Client: One glutamate stands out on a strand of this target, a thioesterase domain-containing protein, because three side chains of my minibinder converge on it.

The target sequence is: MNGEELHYGVTALPELYKEWSATGMVANIGTRIVEVAYGKLVLEANMTAEAHGFPTSRGPIVHGGAIATIADEALASVAFTHAEEGETTVTADLKVDFLRPAKPGRLVARATLRHRTKRLAFCETTVEQGDGNIVAEARAVIAYVKA

The starting binder is: GARVKGEADYDAKTKLLDLIAFLKPLDANGNVTPETNLLYLNLGADDVKVKDGKAKVKRKVDYPNKRYEIVFFVTIDGDSATAKAKVKELSENQ

Predicted complex (target, then binder):
């Protein structure tokens, strides 16, 4: 018990996500943590035609903005697993490659922190639908700042 | 090496299975170090397959110095769940 050390960001993130999901963008996207570890994060969201859709002649697809949102959440949050108490993360740069259309339904973001400097994290994520079908890939530079 | 302890909780209302592993790396002398690495999983029906009230969940994790595979052996009985966890240190090629 005494002398134990925990990674604050990994320990804190599940509780913060419960708090964040009460209002705002996290609530509107409906994001849930599936897995969190040091430098690894899996999120899901159940996208609907009504809230997140874009109409096409073949039915609704998930709007690219909604896909970019879950990607940004995953990238900033995977960086947060390395955060210390008193820090938060902010996205400095985000690039999303939209590889194929997503239908309304479950999307899964699988994020990894690939490289860390003192003030920055370089993170990447896939966004998947179905059994590992990748609809988007993204990367970000995430900055650690005083909360 | 490492030592691991696993815990489980099951929420019958949401049908979500929480699995937590507490992993403590061993030092060169085989003693447990004070750092505790946490793996948290919150698994729904799309994330885990349960057969006869049992599930086996494996995850590979990268901690600062080492890569590990953690295996949860999960039992779900009505509204409750228990788990045991085992850990295996992986080489760079695993």
């Amino acid at each position: 018990m005494n002398g134990e050390e925990l990674h604050y960001g990994v320990t804190a993130l599940p509780e913060l996500y419960k708090e964040w999901s009460a209002t705002g963008m996290v609530a509107n996207i409906g994001t849930r943590i599936v897995e969190v570890a040091y430098g690894k994060l899996v999120l899901e969201a159940n996208m609907t035609a009504e809230a997140h859709g874009f109409p096409t002649s073949r039915g609704p697809i998930v709007h690219g903005g909604a896909i970019a949102t879950i990607a940004d959440e995953a990238l900033a949050s995977v960086a947060f697993t390395h955060a210390e108490e008193g820090e938060t993360t902010v996205t400095a740069d985000l690039k999303v490659d939209f590889l194929r259309p997503a239908k309304p339904g479950r999307l899964v973001a699988r994020a990894t922190l690939r490289h860390r400097t003192k003030r920055l994290a370089f993170c990447e994520t896939t966004v998947e639908q179905g059994d590992g079908n990748i609809v988007a890939e993204a990367r970000a530079v995430i900055a650690y700042v005083k909360a | 090496g490492a030592r691991v302890k696993g815990e489980a909780d099951y929420d019958a209302k949401t049908k979500l299975l929480d699995l937590i592993a507490f992993l403590k790396p061993l030092d060169a002398n085989g003693n447990v170090t004070p750092e505790t690495n946490l793996l948290y999983l919150n698994l729904g029906a799309d994330d885990v397959k349960v057969k006869d009230g049992k599930a086996k969940v494996k995850r590979k994790v990268d901690y600062p110095n080492k890569r590990y595979e953690i295996v949860f052996f999960v039992t779900i009985d009505g509204d409750s769940a228990t788990a045991k966890a085992k850990v295996k240190e992986l080489s760079e090629n695993q």

How do they meet?

Consultant: All structures and outcomes here come from a prediction model, and real binding may differ. That glutamate is target E35, touched by binder L39, L41 and R59. The binder's third strand runs alongside it, with Y40 and N42 making backbone hydrogen bonds to target V36 and V34. Binder D47 pairs with target R32 and R106, while binder K24, P34 and T36 hold the target's N-terminal loop. Each round is compared with the reference, the best design so far.

Client: I claim that L41V with D47S binds better than the start. Do you agree?

Consultant: I disagree; predicted binding is far worse. Strand residue L41 rested against target E35, and loop residue D47 formed salt bridges with two arginines. Valine is shorter and serine uncharged, so either could matter, but the variant has no reliable pose to inspect.

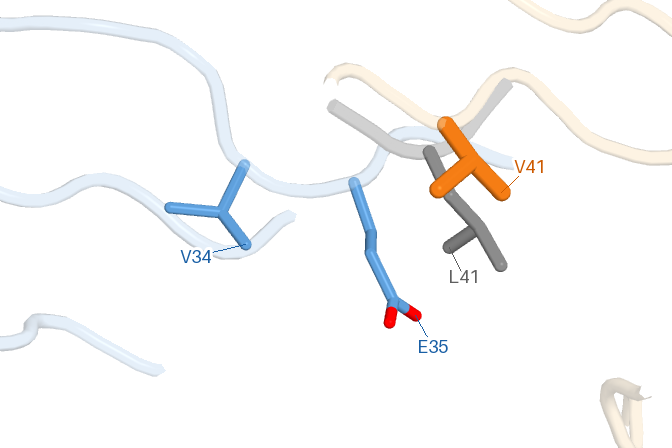
L41V near target V34 and E35, with the old side chain gray, the new one orange and target residues blue. The close-ups each come from a single predicted structure, whose polar contacts are dashed; the text goes by what most predictions agree on, which may be fewer bonds.

Client: Would I regret ordering R59N with V61Y?

Consultant: Probably; binding is expected to fall sharply. On the fourth strand, R59 formed a salt bridge with target E35, and V61 grazed target A37. Lost charge or added bulk could be responsible, but the model cannot place this variant confidently.

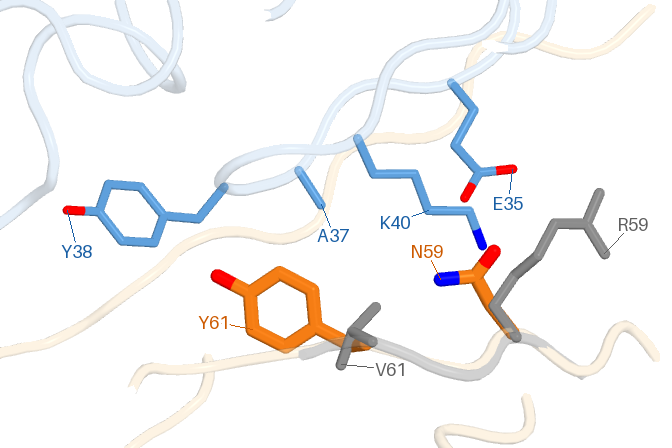
R59N and V61Y laid onto the earlier pose, with target E35, A37, Y38 and K40.

Client: Does Y63T make the association less stable?

Consultant: Yes, it is predicted to. Y63, also on the fourth strand, lay against target Y38. Threonine makes no lasting contact, perhaps being too short, and binder K60 loses its hydrogen bond to target K40.

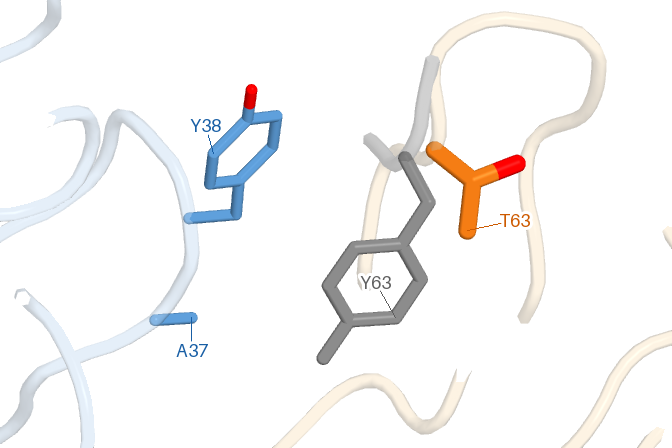
Y63T beside target A37 and Y38.

Client: Then I claim Y63Q beats the reference.

Consultant: I disagree; they are modelled as about equal. Glutamine only brushes target H7 and Y38. Binder T36 gains packing on target H7, which may offset lost bonds to target E4 and E5. An aromatic ring seems dispensable here at this stage.

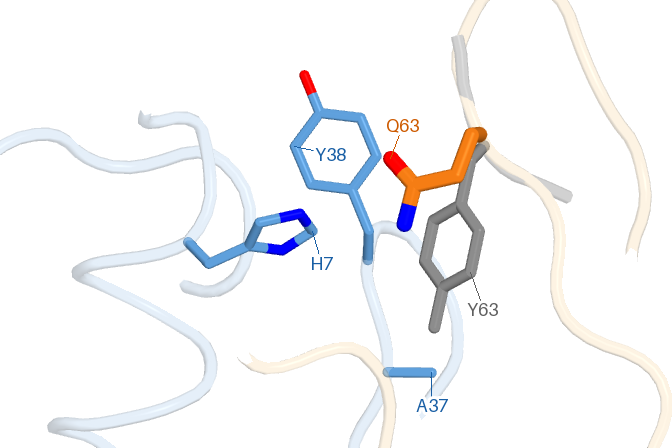
Y63Q with target H7, A37 and Y38.

Client: Is L16E an order I'd regret?

Consultant: Probably; predicted binding is much weaker. L16, on the second strand, lightly touched target R32. Glutamate might seem a natural partner for arginine, yet no dependable pose emerges. Perhaps the binder needs a hydrophobic residue there; that faint contact explains little.

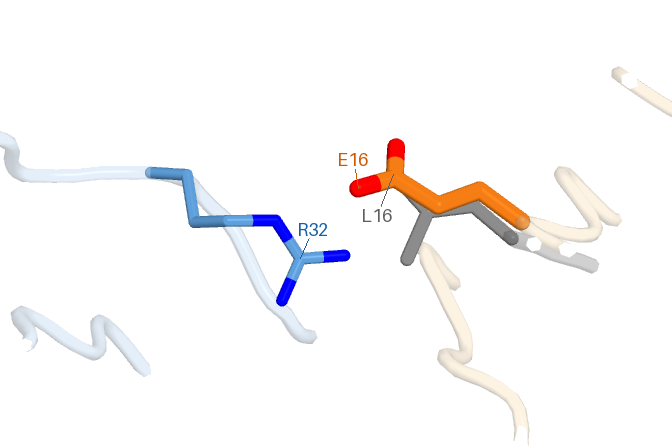
L16E near target R32.

Client: Does P34G destabilize the association?

Consultant: No, it is predicted to become more stable. Loop residue P34 had a backbone hydrogen bond with target E5, and glycine keeps no steady contact. However, binder T36, N37 and V61 gain packing on target H7, T11 and A37, respectively. A more flexible loop may let them settle, despite lost bonds to target E4 and E5. This becomes the reference.

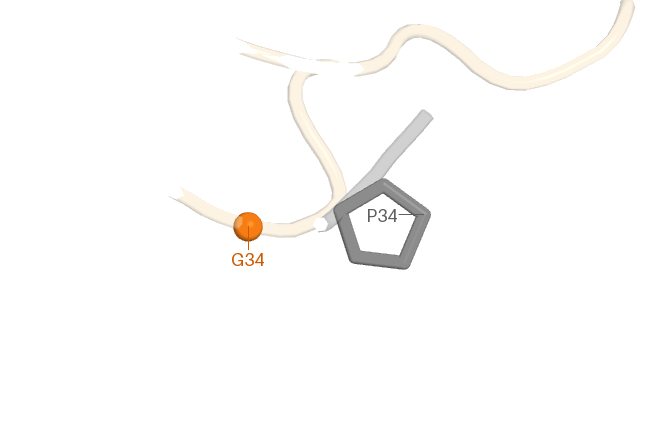
P34G, with the old binder laid onto the new pose and no target residue close enough to draw.

Client: My claim is that binder E35D with Y63F improves on it.

Consultant: I disagree; computed binding is far worse. Binder E35, in the loop, had no stable contact, and aspartate merely skims target E5 and H7. Position 63 trades packing on target H7 for glancing contact with A37 and Y38. The three packing contacts gained with P34G vanish, though neither mutation can be singled out.

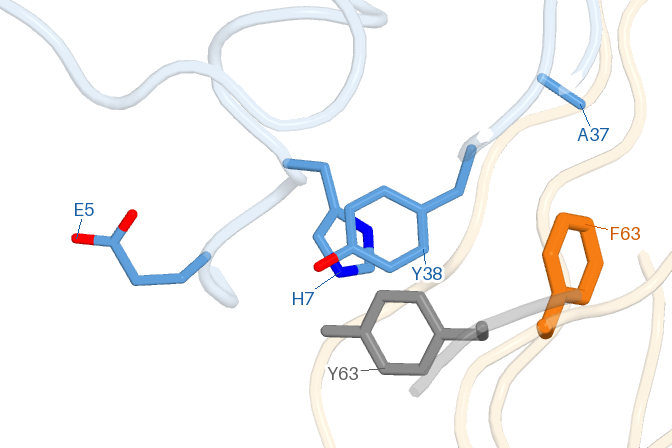
Y63F with target E5, H7, A37 and Y38.

Client: Would I regret K5E with F22R?

Consultant: No, the pair is expected to improve binding. These positions, on the binder's first and second strands, make no steady target contact before or after. Binder P25 gains packing on target E4, but the contacts don't really explain the benefit. Both mutations enter the reference.

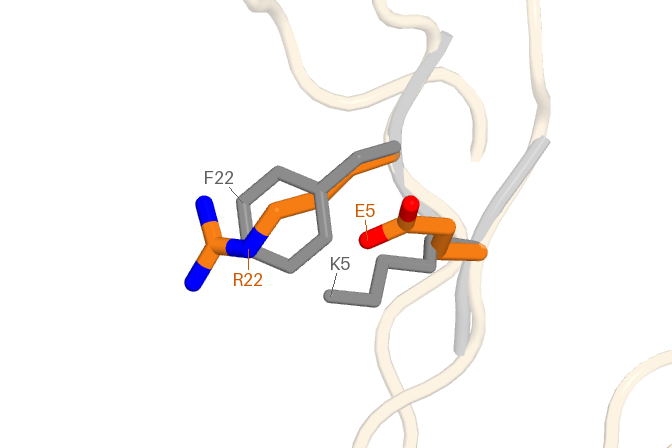
K5E and F22R, with no target residue near enough to draw.

Client: Is the association less stable with R59Q?

Consultant: Yes, in the prediction it is. Glutamine still touches target E35 and hydrogen-bonds to it, but the salt bridge is gone, as is binder P25's packing on target E4. This suggests that the glutamate prefers a positive partner to a merely polar one.

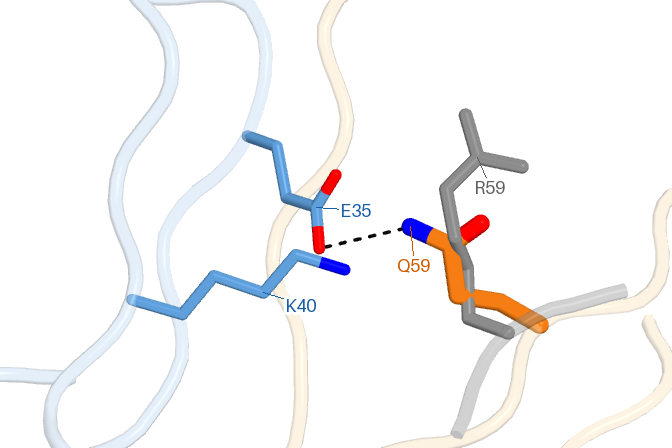
R59Q with target E35 and K40.

Client: I claim K84T is a better binder.

Consultant: I disagree; predicted binding is about the same. Neither side chain at this sixth-strand position engages the target consistently, so the reference stays.

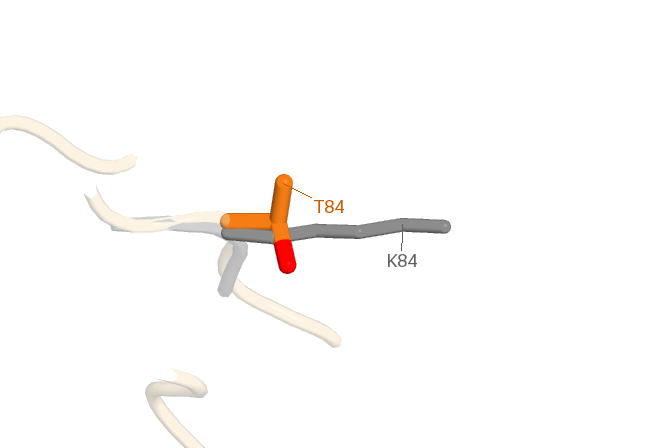
K84T, with no target residue within drawing range.

Client: Are P25A and R59L, together, something I'd regret?

Consultant: Probably; modelled binding drops steeply. Proline sat against target E4, whereas alanine just grazes N2 and E4. Leucine gives up the salt bridge to target E35 and makes no steady replacement contact. That fits the R59Q result, though P25A may share the blame.

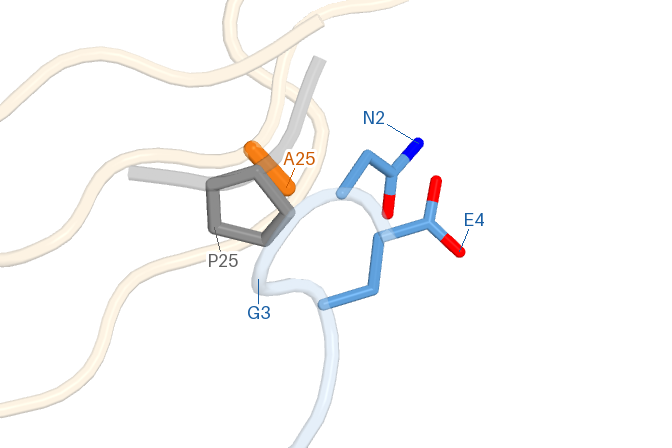
P25A with target N2, G3 and E4.

Client: Do binder E35A and P64A loosen the association?

Consultant: No, they are predicted to stabilize it. Both loop positions recede: 35 loses a faint contact with target L6, and 64 goes from packing on target E5, H7 and Y38 to brushing E5. Meanwhile, binder L23 and L38 gain target M1, and binder N37 gains target V10. Smaller side chains may make room for the target's N-terminus. Both carry forward into the reference.

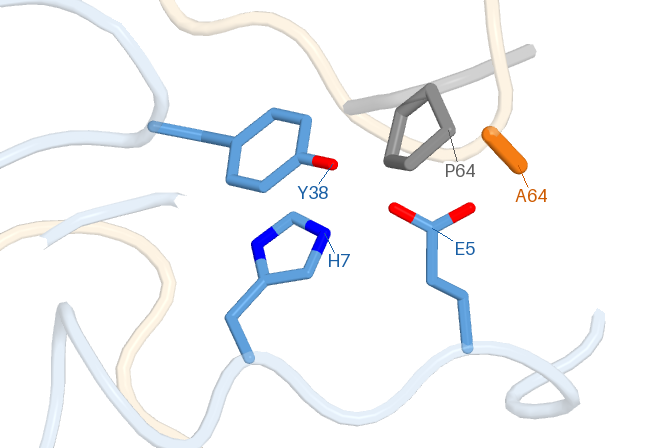
P64A with target E5, H7 and Y38.

Client: I claim Y40L with N42P binds better still.

Consultant: I disagree; predicted binding is far poorer, with no trustworthy pose. Y40 nestled against target P14, I33 and V36, while N42 hydrogen-bonded to target R32 and V34. Leucine lacks the broad ring, and proline lacks the backbone NH used in strand pairing, so either could be damaging.

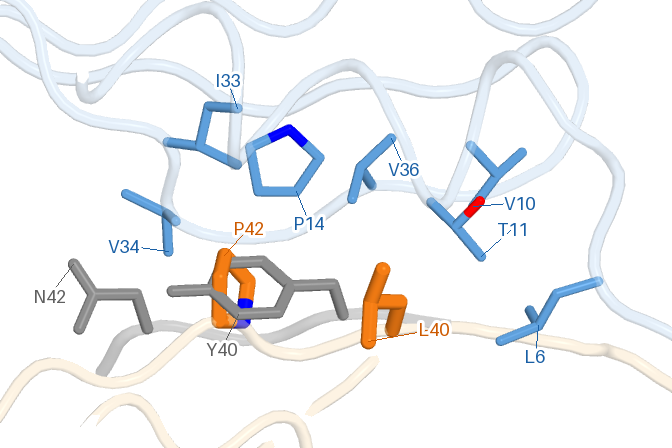
Y40L and N42P with target L6, V10, T11, P14, I33, V34 and V36.

Client: Would I regret L43I?

Consultant: Not really; expected binding is essentially unchanged. Both side chains only skim target R32 and V34 from the third strand. Binder D47 loses both salt bridges, which hints that they are not essential. The reference keeps leucine.

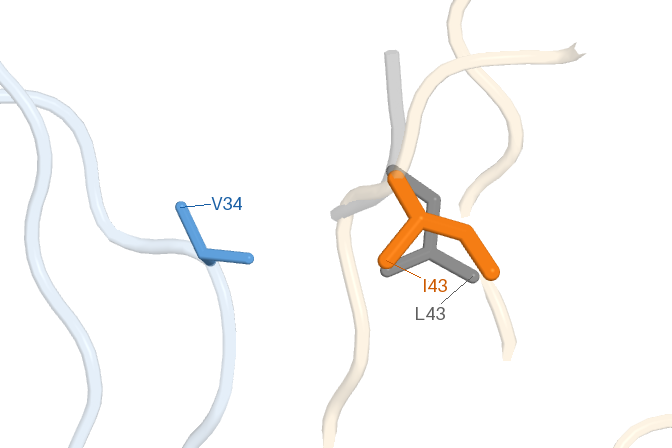
L43I beside target V34.

Client: Do D62E and Y63W make the association less stable?

Consultant: Yes, much less, by prediction. In this reference, Y63 packs against target M1, E5 and H7 and hydrogen-bonds to the backbone of E4 and E5. Tryptophan packs on target H7 and Y38 without those bonds, while its neighbor at 62 loses light contact with the same two residues. Binder L23 also releases target M1. Losing the tyrosine hydroxyl may matter, but it isn't tested alone.

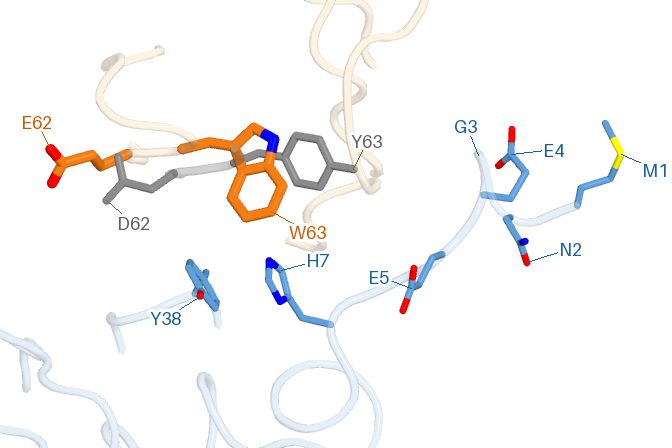
D62E and Y63W with target M1, N2, G3, E4, E5, H7 and Y38.

Client: I claim L39F outperforms the reference.

Consultant: I disagree; computed binding is much weaker. Leucine lay against target E35, but phenylalanine rests on A37 instead. The pose shifts, and binder L23 and N37 lose their packing on target M1 and V10. The ring is plausibly too bulky for this spot on the third strand.

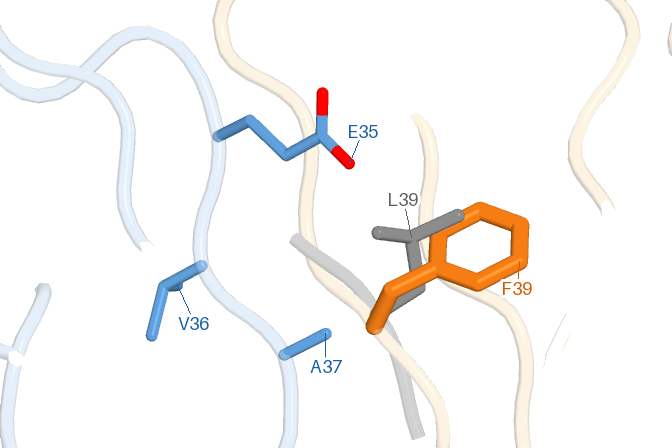
L39F with target E35, V36 and A37.

Client: Is A2V something I'd regret ordering?

Consultant: Probably; a large loss of binding is predicted. A2, on the binder's first strand, lightly touched target M1, N2 and G3. Valine has no steady contact, the pose moves, and binder L16 and L23 lose target R32 and M1. Its branched side chain may crowd the target's N-terminus.

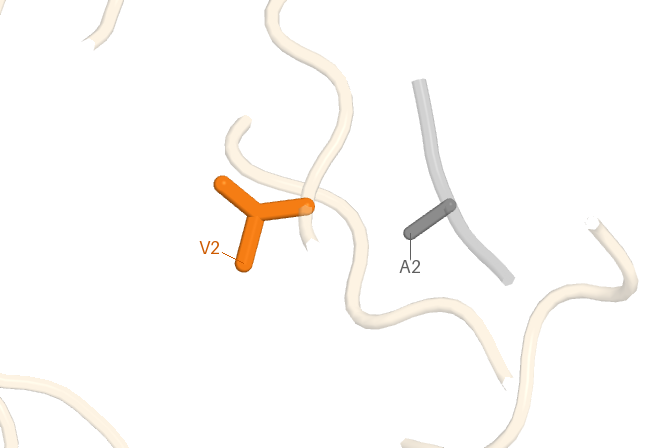
A2V, with the old binder laid onto the new pose and no target residue close enough to show.

Client: Is the association less stable with L23V and Y40F?

Consultant: Yes, it is modelled as far less stable. Valine loses the hold that L23 had on target M1. Phenylalanine keeps target P14 and V36 but exchanges I33 for V10. The binder shifts, and its T36 loses hydrogen bonds to target H7 and T11. Either the shorter side chain or the missing hydroxyl could contribute.

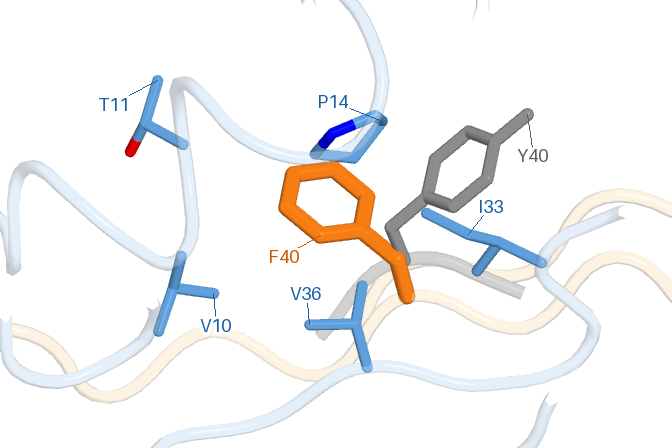
Y40F with target V10, T11, P14, I33 and V36.

Client: Which design comes out best overall?

Consultant: The one carrying K5E, F22R, P34G, E35A and P64A. It is predicted to bind far better than the start, with a confidently modelled interface.

Its sequence is: GARVEGEADYDAKTKLLDLIARLKPLDANGNVTGATNLLYLNLGADDVKVKDGKAKVKRKVDYANKRYEIVFFVTIDGDSATAKAKVKELSENQ

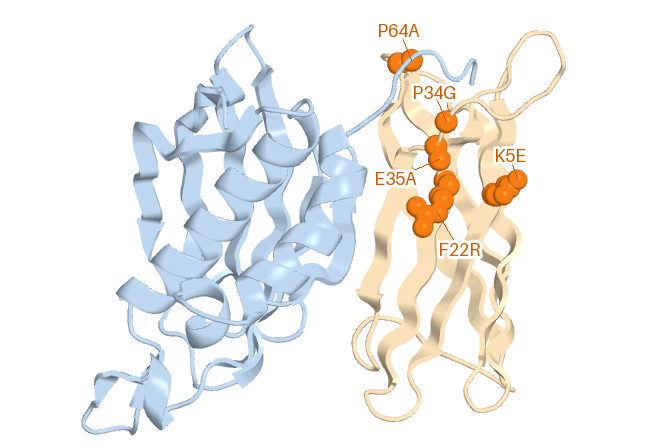
The final complex, with the target pale blue, the binder pale orange and side chains that differ from the start as orange spheres.

Client: So what does this target want from a binder?

Consultant: The predictions favor a binder strand paired with target V34 and V36. That strand carries Y40 against the hydrophobic patch of target P14, I33 and V36, and N42 bonded to target R32, although both were only mutated alongside other positions. Around target E35, they favor leucines at binder 39 and 41 and a positive charge at 59.

They also favor enclosing the target's N-terminal end. Binder L23, L38, Y68 and V87 surround target M1, binder Y63 bonds to the nearby backbone, and polar T36 and N37 bond to target T11. Small residues suit the binder's loops: glycine at 34, and alanines, tested together, at 35 and 64.

The predictions argue against glutamate at binder 16, valine at 2, phenylalanine at 39, threonine at 63 and a neutral side chain at 59.